Target, 60S ribosomal protein L30: MRGKSNKGDNVTSSLLLAMRTGKYIVGFKRAIKSVIMKKAKCLVISSNFPSTKRKLLEYYSVLAGGLPIIFHSANNEELGSITERGHRLGCISIIDQGEAELIPAKGE

Starting antibody Fv: VH: EVQLVESGGGLVQPGGSLRLSCAASGFTIDEDFMNWVRQAPGKGLEWVSWINDDGDDIYYADSVKGRFTISRDNAKNSLSLQMNSLRDEDTAVYYCARYAEIDNSEVMDVWGQGTTVTVSS VL: DIQMTQSPSSVSASVGDRVTITCRASQGVRKSLAWYQQKPGKAPKFLIYAASRLASGVPSRFSGSGSGTDFTLTISSLQPEDFATYYCLQRFSRERTFGGGTKVEIK

This is the structural model for those sequences.
Amino acid sequence: MRGKSNKGDNVTSSLLLAMRTGKYIVGFKRAIKSVIMKKAKCLVISSNFPSTKRKLLEYYSVLAGGLPIIFHSANNEELGSITERGHRLGCISIIDQGEAELIPAKGE
Amino acid sequence: EVQLVESGGGLVQPGGSLRLSCAASGFTIDEDFMNWVRQAPGKGLEWVSWINDDGDDIYYADSVKGRFTISRDNAKNSLSLQMNSLRDEDTAVYYCARYAEIDNSEVMDVWGQGTTVTVSS
Amino acid sequence: DIQMTQSPSSVSASVGDRVTITCRASQGVRKSLAWYQQKPGKAPKFLIYAASRLASGVPSRFSGSGSGTDFTLTISSLQPEDFATYYCLQRFSRERTFGGGTKVEIK
């Protein structure tokens, strides 16, 4: 996380607004596919997301021209609870942020 | 057409084991969260188990914890349910079902036709 | 886990009748509730998600409402193909739970 990082309430609030008013995909493989298909605008991952999967997402982000990845401070149990998904949630792909200002404006 | 087909049901004695399979066609399951749901004769639906897209997050109903194991083989496009220490109350039709995402909600949109498990002395 | 209590367990009705089915959760589930229809010998069919949104292809005579703990499925004018058993399902918790079902029968 770079730049205006570490205001967890702001990231969480923006994520929830994006999920409520926009479009998103959950699941690691669905997220990778959304990046490859050029649908993803931003990725959000939990604090305990496995490093090998993280490196794959970073690789595909670079191939996509520097797709932003937000590292949420919540672990996958907390993130699942906060987003009311009813399961552990390690990875979210934001397709359309709706009314949120979640997606970094300039590659950050 | 998108389709799920369960197999592996049959007659088994209490304490026995049985392995159910669910074969998908018309789509690849490797991106989908998958479920097993069962229905005892003349009874309602009971959710049994859930597995995420790459198999590293799994949930079970309390009634089957420790006895049933859900698994997936994405290369073979299949879902499995290993059932051990079977009891009379495990007698049911077992359905597999795909979770799809619709408008930020997960729903079981594709179901198989079911396979029957009978646990009887 | 979260218990789902459906009522009534059965209802006898005629074609054209308005049918109302209720589902009550033991804890709040917000709008994380779906409705399924099942005809004898068939797999369940998805009808309603997010408490009130109709699945594609579901007739508009079906409607859902509610949030939190109390939910309602309404069939505004019962048709012959609507005689079936209806189940609510909560997906708020990891352990998904169905209601006990409501059988809609011809009078």
């Amino acid at each position: 996380m770079r730049g205006k990082s570490n205001k967890g309430d702001n990231v969480t609030s923006s994520l929830l607004l994006a999920m409520r008013t926009g479009k998103y995909i959950v699941g690691f493989k669905r997220a990778i596919k959304s990046v490859i298909m050029k649908k993803a605008k931003c990725l959000v991952i939990s604090s305990n997301f496995p490093s090998t999967k993280r490196k794959l997402l970073e690789y595909y982000s670079v191939l996509a021209g520097g797709l932003p990845i937000i590292f949420h401070s919540a672990n996958n149990e907390e993130l699942g609870s906060i987003t009311e998904r009813g399961h552990r949630l390690g990875c979210i792909s934001i397709i359309d942020q709706g009314e949120a200002e979640l997606i970094p404006a300039k590659g950050e | 057409e998108v389709q799920l087909v369960e197999s592996g049901g049959g007659l088994v004695q209490p304490g026995g084991s049985l392995r159910l399979s669910c074969a998908a066609s018309g789509f690849t399951i490797d991106e989908d969260f998958m479920n097993w749901v069962r229905q005892a004769p003349g009874k309602g639906l009971e959710w049994v188990s859930w597995i995420n897209d790459d198999g590293d997050d799994i949930y079970y109903a309390d009634s089957v914890k420790g006895r049933f194991t859900i698994s997936r083989d994405n290369a073979k496009n299949s879902l499995s349910l290993q059932m051990n220490s079977l009891r009379d109350e495990d007698t049911a039709v077992y359905y597999c079902a795909r979770y799809a995402e619709i408008d930020n909600s997960e729903v079981m949109d594709v179901w198989g036709q079911g396979t029957t498990v009978t646990v009887s002395s | 886990d979260i218990q789902m209590t459906q009522s009534p367990s059965s209802v006898s009705a005629s074609v054209g009748d308005r049918v109302t089915i209720t589902c009550r959760a033991s804890q709040g589930v917000r709008k994380s509730l779906a409705w399924y229809q099942q005809k004898p010998g068939k797999a369940p069919k998805f009808l309603i998600y997010a408490a009130s949104r109709l699945a594609s292809g579901v007739p508009s005579r079906f409607s859902g409402s509610g949030s939190g703990t109390d939910f309602t499925l309404t069939i505004s004018s019962l048709q012959p193909e609507d005689f079936a058993t209806y189940y609510c399902l909560q997906r708020f918790s990891r352990e998904r739970t169905f209601g006990g079902g409501t059988k809609v029968e011809i009078k």

The site on the target includes a strand from K23 to V26, helix residues K29, R30, K33, K53 and E77, and a loop from E84 to R88. Antibody residues are marked heavy or light and numbered sequentially along each chain. Every structure and binding outcome here is a computed prediction, with no measurement behind it. Each round makes substitutions in the template, the best design so far, and is compared with it.

## Round 1: heavy 31, 32 and 54

Q: Heavy E31, D32 and D54 form salt bridges with target K33, R30 and K53, respectively. Does combining heavy E31W, D32W and D54E reduce binding?

A: Yes, predicted binding falls sharply, and the template stays. The variant cannot be placed reliably on the target, so its contacts are unknown. Trading two acids for bulky rings beside a basic helix is a plausible cause.

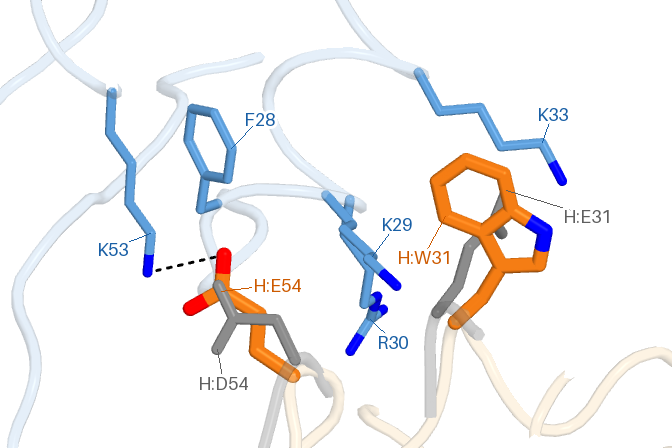
Heavy E31W and D54E near target K29, R30, K33 and K53, with old side chains gray, new ones orange and target residues blue. Dashes in these pictures mark polar contacts in a single prediction; the description keeps to bonds found in a majority of the models.

## Round 2: heavy 32

Q: Heavy D32 pairs with target R30. Give me a call on heavy D32N: keep, cut, or indifferent?

A: Indifferent; predicted binding is about flat, and the template stays. The neutral amide makes no lasting contact, and neighboring heavy E31 loses its backbone hydrogen bond to target R30. The aspartate's salt bridge seems to contribute little here.

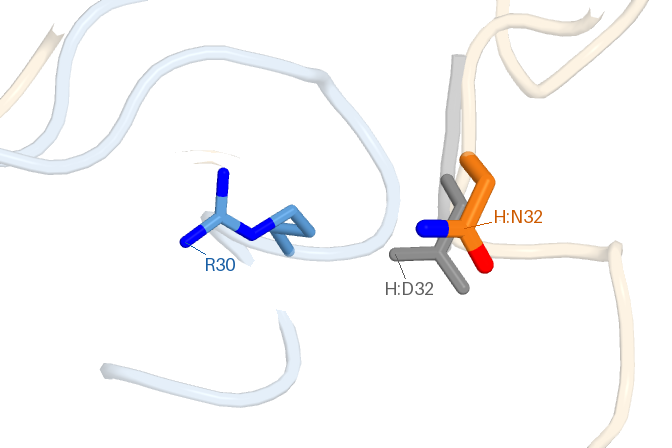
Heavy D32N beside target R30.

## Round 3: heavy 32 again

Q: Heavy D32E lengthens the acid that pairs with target R30. Does it confer improved recognition?

A: Yes, modelled recognition improves, and heavy E32 enters the template. The bridge remains, while heavy D30 gains one with target K29 and heavy F33 settles against target R30. The extra methylene may let this CDR-H1 loop sit more comfortably.

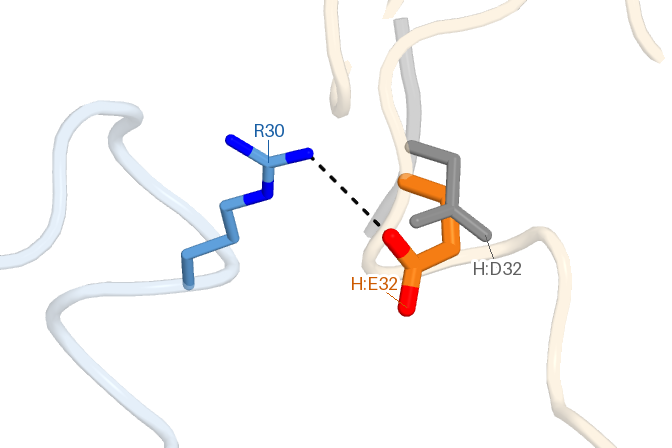
Heavy D32E beside target R30.

## Round 4: heavy 33 and 106, light 94

Q: Heavy F33 rests on target V26, G27, R30 and H87. Heavy E106 pairs with target R85 and hydrogen-bonds to H87, and light R94 pairs with target E77. Do heavy F33W, heavy E106R and light R94Y reduce binding?

A: Yes, they reduce predicted binding, and none is kept. Heavy W33 touches only target H87, heavy R106 sits near target R85, and light Y94 lies against target G86, H87 and R88. Repulsion between the arginines is a likely cost, though the substitutions are not tested separately.

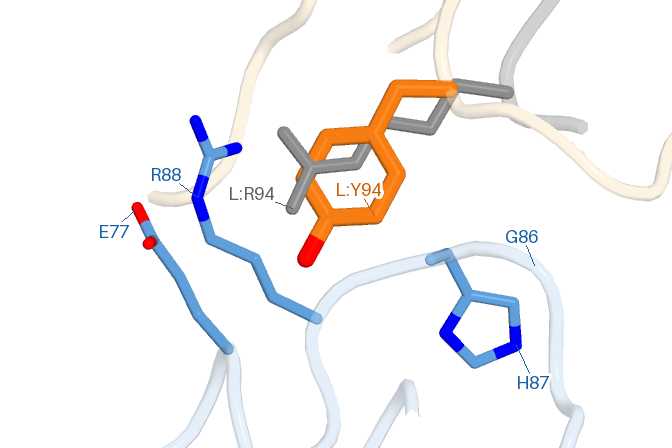
Light R94Y with target E77, G86, H87 and R88.

## Round 5: heavy 30, light 32

Q: Heavy D30 bridges to target K29, and light S32 grazes target E84. Heavy D30E with light S32A: keep, cut, or indifferent?

A: Indifferent; computed binding hardly moves, so the template stands. Both new side chains only brush their partners. Heavy E101 and E106 gain bridges to target R30, perhaps offsetting the one lost at target K29.

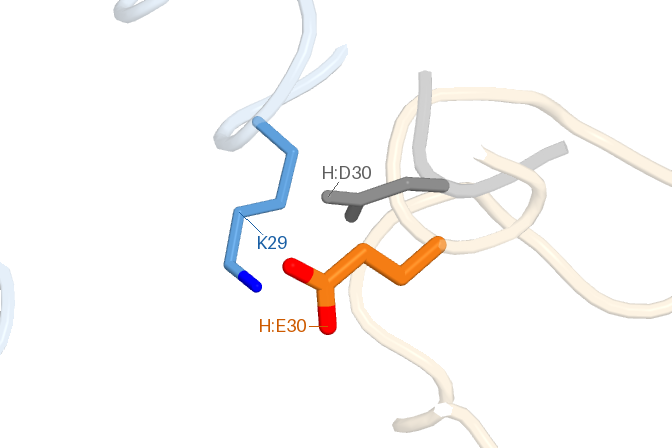
Heavy D30E beside target K29.

## Round 6: heavy 101

Q: Heavy E101, in CDR-H3, forms a salt bridge with target R85. Does heavy E101F confer improved recognition?

A: No; predicted recognition is essentially unaffected, and the template stays. The ring lies across target Y24, I25, V26 and R30. Packing against the strand appears to be worth about as much as the bridge it replaces.

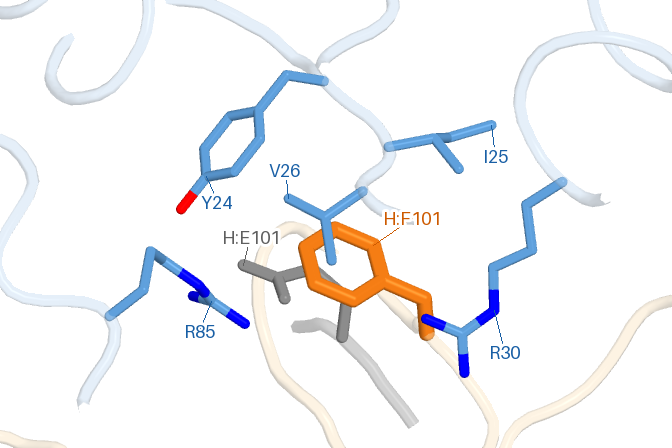
Heavy E101F with target Y24, I25, V26, R30 and R85.

## Round 7: heavy 58 and 106

Q: Heavy I58 skims target R88, while heavy E106 engages target R85 and H87. Do heavy I58M and E106R reduce binding?

A: Yes, binding is expected to weaken, and both are dropped. Heavy M58 holds no stable contact, and heavy R106 brings positive charge near target R30 and R85. Both variants carrying heavy E106R fare worse, which points to the charge reversal without isolating it.

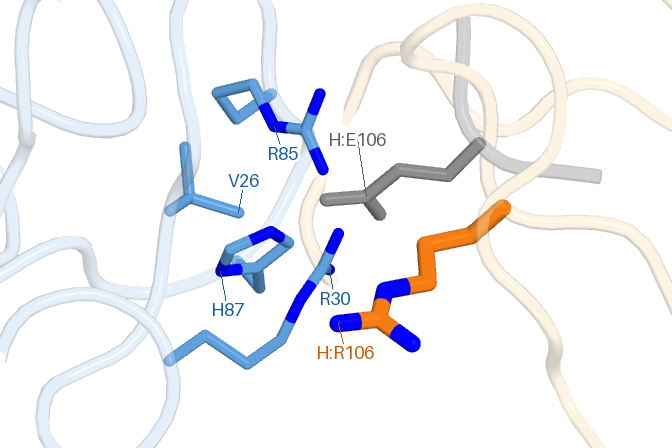
Heavy E106R among target V26, R30, R85 and H87.

## Round 8: heavy 57 and 99

Q: Heavy D57 lies against target R88 in a salt bridge, and the backbone of heavy Y99 hydrogen-bonds to target R30. What is the call on heavy D57Q with Y99W: keep, cut, or indifferent?

A: Cut; predicted binding worsens greatly. No trustworthy model of the complex emerges, so contacts cannot explain the loss. Removing the charge facing target R88, crowding CDR-H3 with a larger ring, or both could be responsible.

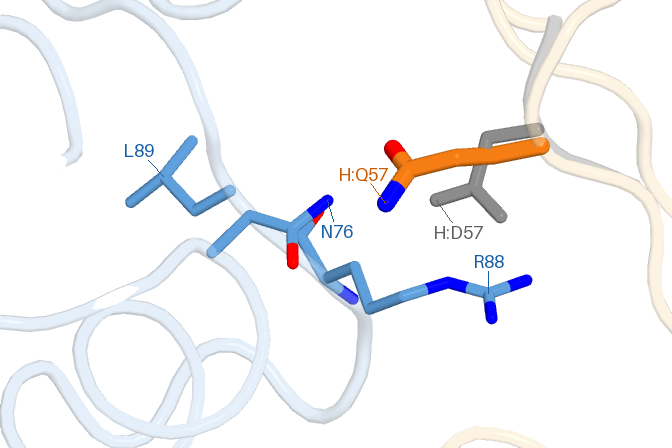
Heavy D57Q, laid onto the earlier design's pose, near target N76, R88 and L89.

## Round 9: heavy 101, light 94

Q: Heavy E101 pairs with target R85. Light R94 pairs with target E77 but also sits near the positive target R88. Do heavy E101F and light R94Y confer improved recognition?

A: Yes, computed recognition improves, and both join the template. Heavy F101 again covers target Y24 to V26 and R30, while light Y94 rests on target G86, H87 and R88. Heavy E101F alone is neutral in round 6, so the tyrosine makes the difference, at least alongside that ring. It probably helps by replacing charge repulsion with packing.

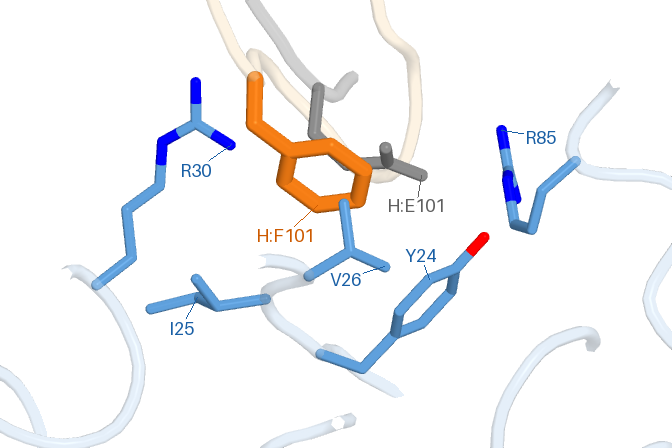
Heavy E101F with target Y24, I25, V26, R30 and R85.

## Round 10: heavy 58, 59 and 104

Q: Heavy I58 grazes target R88. Heavy Y59 contacts target H87 and R88, hydrogen-bonding to the latter's backbone, and heavy N104 bonds to the backbone of target G22 and Y24. Do heavy I58N, Y59W and N104D reduce binding?

A: Yes, modelled binding declines, and the template holds. Heavy N58 remains peripheral. Heavy W59 and D104 still touch target R88 and Y24, respectively, but their side-chain bonds to the target backbone are gone. Those losses may contribute: aspartate, unlike asparagine, cannot donate a hydrogen bond to a carbonyl.

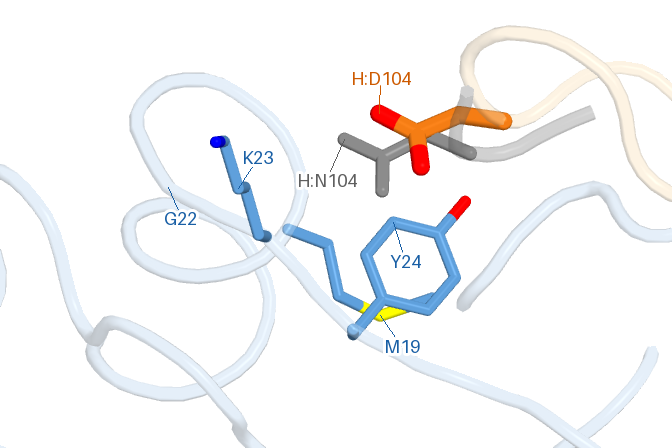
Heavy N104D near target M19, G22, K23 and Y24.

## Round 11: heavy 54 and 56

Q: Heavy D54 and D56, in CDR-H2, both bridge to target K53. Give me a call on heavy D54Y with D56N: keep, cut, or indifferent?

A: Cut; predicted binding is far worse. Heavy Y54 leans on target K53, and heavy N56 finds no steady partner. The lysine loses both counter-charges, and ring packing is apparently a poor replacement.

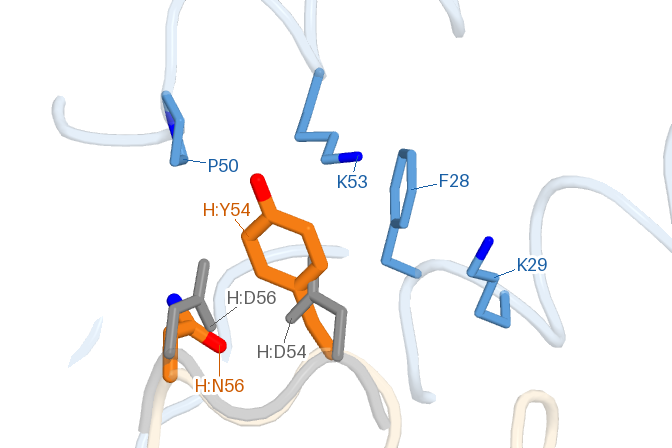
Heavy D54Y and D56N near target F28, K29, P50 and K53.

## Round 12: heavy 31, 32 and 104

Q: Heavy E31 and E32 pair with target K33 and R30, and heavy N104 bonds to the backbone of target G22 and Y24. Do heavy E31W, E32F and N104A confer improved recognition?

A: No, recognition is predicted to worsen steeply, and all are discarded. Heavy W31 lies on target K29, R30 and K33, heavy F32 makes no lasting contact, and heavy A104 loses the amide's hydrogen bonds. As in round 1, two aromatics replace the acids at heavy 31 and 32, making that pair the leading suspect.

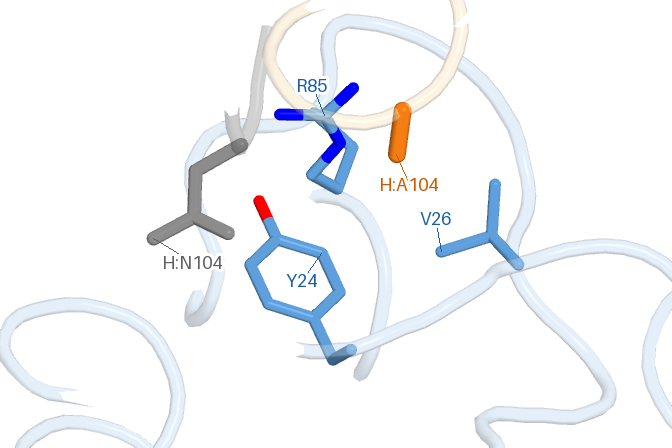
Heavy N104A near target Y24, V26 and R85, with the old binder laid onto the new pose.

## Round 13: heavy 101 and 104

Q: Heavy F101 covers target Y24 to V26 and R30, and heavy N104 both packs against and bonds to target Y24. Do heavy F101D and N104G reduce binding?

A: No, predicted binding holds, and the template is unchanged. Heavy D101 restores a bridge to target R85, and heavy G104 keeps main-chain hydrogen bonds to target Y24 and R85. Acid and ring again look interchangeable at heavy 101, and the amide at heavy 104 appears dispensable here.

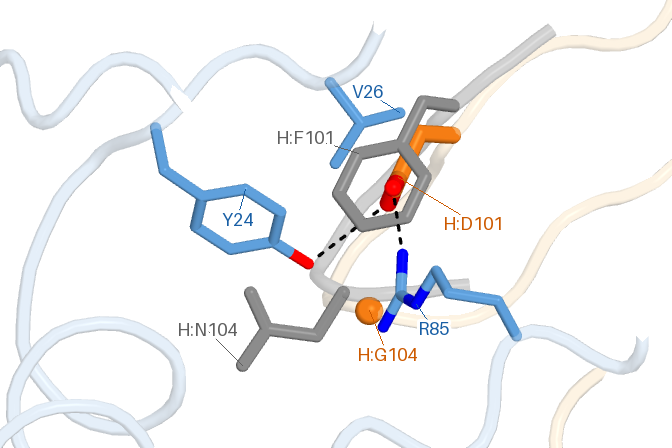
Heavy N104G and F101D near target Y24, V26 and R85, with the old binder laid onto the new pose.

## Round 14: heavy 31, light 30 and 96

Q: Heavy E31 touches target K29 and R30 and bridges to K33. Light R30 pairs with target E84, and light R96 bonds to the backbone of target G86. Heavy E31I with light R30K and R96K: keep, cut, or indifferent?

A: Keep; computed binding improves, and all three enter the template. Heavy I31 gives up the bridge and nestles against target K29 and R30, both lysines preserve the arginines' contacts, and heavy E106 gains a bridge to target R85. Isoleucine may suit the aliphatic stems of those helix residues, but no single substitution can take the credit.

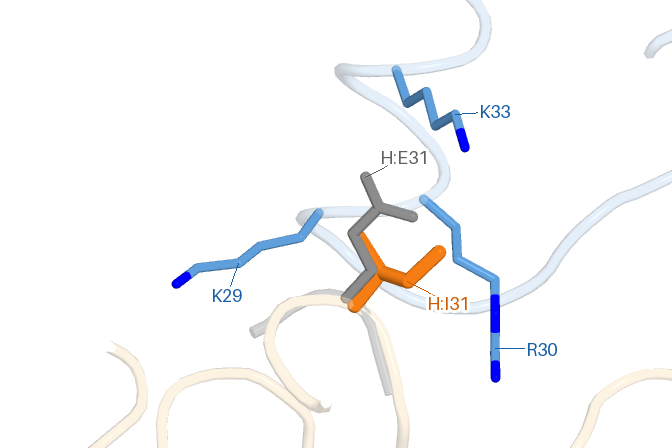
Heavy E31I with target K29, R30 and K33.

## Round 15: heavy 30 and 32

Q: Heavy D30 and E32 bridge to target K29 and R30. Do heavy D30N and E32D confer improved recognition?

A: No; modelled recognition is about the same, and neither is adopted. Heavy N30 only brushes target K29, while heavy D32 keeps its bridge. The advantage of glutamate in round 3 may therefore depend on its neighbors.

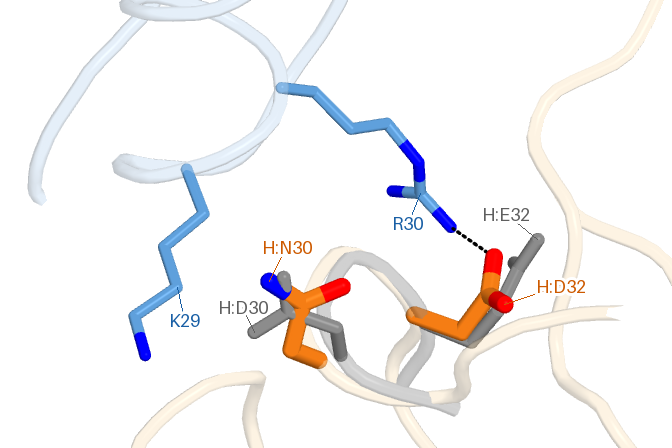
Heavy E32D and D30N beside target K29 and R30.

## Round 16: heavy 104, light 91 and 93

Q: Heavy N104 bonds to target G22 and Y24. Light R91 bonds to the backbone of target E84 and R85, close to the latter's positive charge, and light S93 skims target G86. Do heavy N104S, light R91W and light S93T reduce binding?

A: No, binding is expected to hold, and the template stays. Heavy S104 contacts target Y24 and R85, while light W91 and T93 merely graze the target loop. Relief of charge repulsion may balance the lost hydrogen bonds.

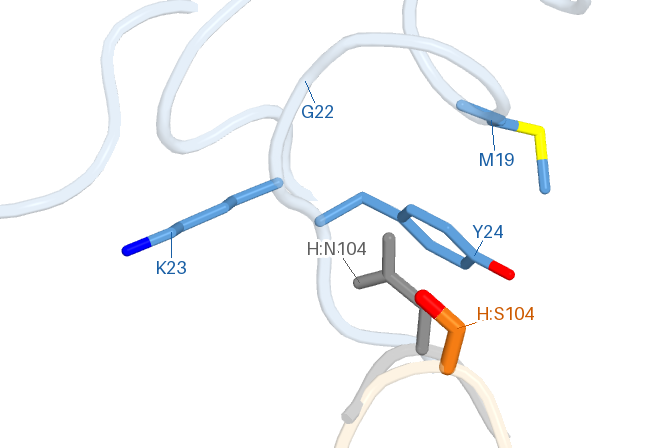
Heavy N104S near target M19, G22, K23 and Y24.

## What this target wants

The best design comes from round 14 and is predicted to bind far better than the start. It carries heavy E31I, D32E and E101F with light R30K, R94Y and R96K.

Final sequence: VH: EVQLVESGGGLVQPGGSLRLSCAASGFTIDIEFMNWVRQAPGKGLEWVSWINDDGDDIYYADSVKGRFTISRDNAKNSLSLQMNSLRDEDTAVYYCARYAFIDNSEVMDVWGQGTTVTVSS VL: DIQMTQSPSSVSASVGDRVTITCRASQGVKKSLAWYQQKPGKAPKFLIYAASRLASGVPSRFSGSGSGTDFTLTISSLQPEDFATYYCLQRFSYEKTFGGGTKVEIK

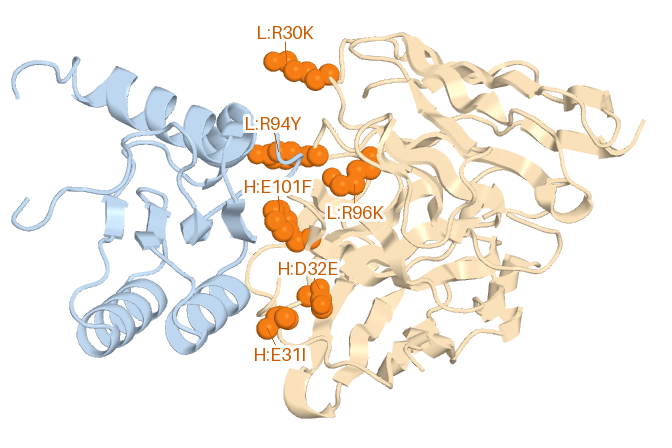
The final complex, with the target pale blue, the binder pale orange and side chains that differ from the start as orange spheres.

The predictions favor acids facing this largely basic site: heavy 54 and 56 at target K53, heavy 106 at target R85, and probably heavy 57 at target R88. Glutamate at heavy 32 suits target R30, though its edge over aspartate seems to depend on context.

They also favor selective packing, with tyrosine at light 94 against target G86 to R88 and, less certainly, isoleucine at heavy 31. Heavy 101 accepts phenylalanine or an acid, heavy 104 can be small, and lysine serves at light 30 and 96.

The changes to avoid, all inferred from combined substitutions, are arginine at heavy 106, neutralizing both partners of target K53, and paired aromatics at heavy 31 and 32. Tryptophan at heavy 33, 59 or 99 likewise appears only in designs predicted to bind worse.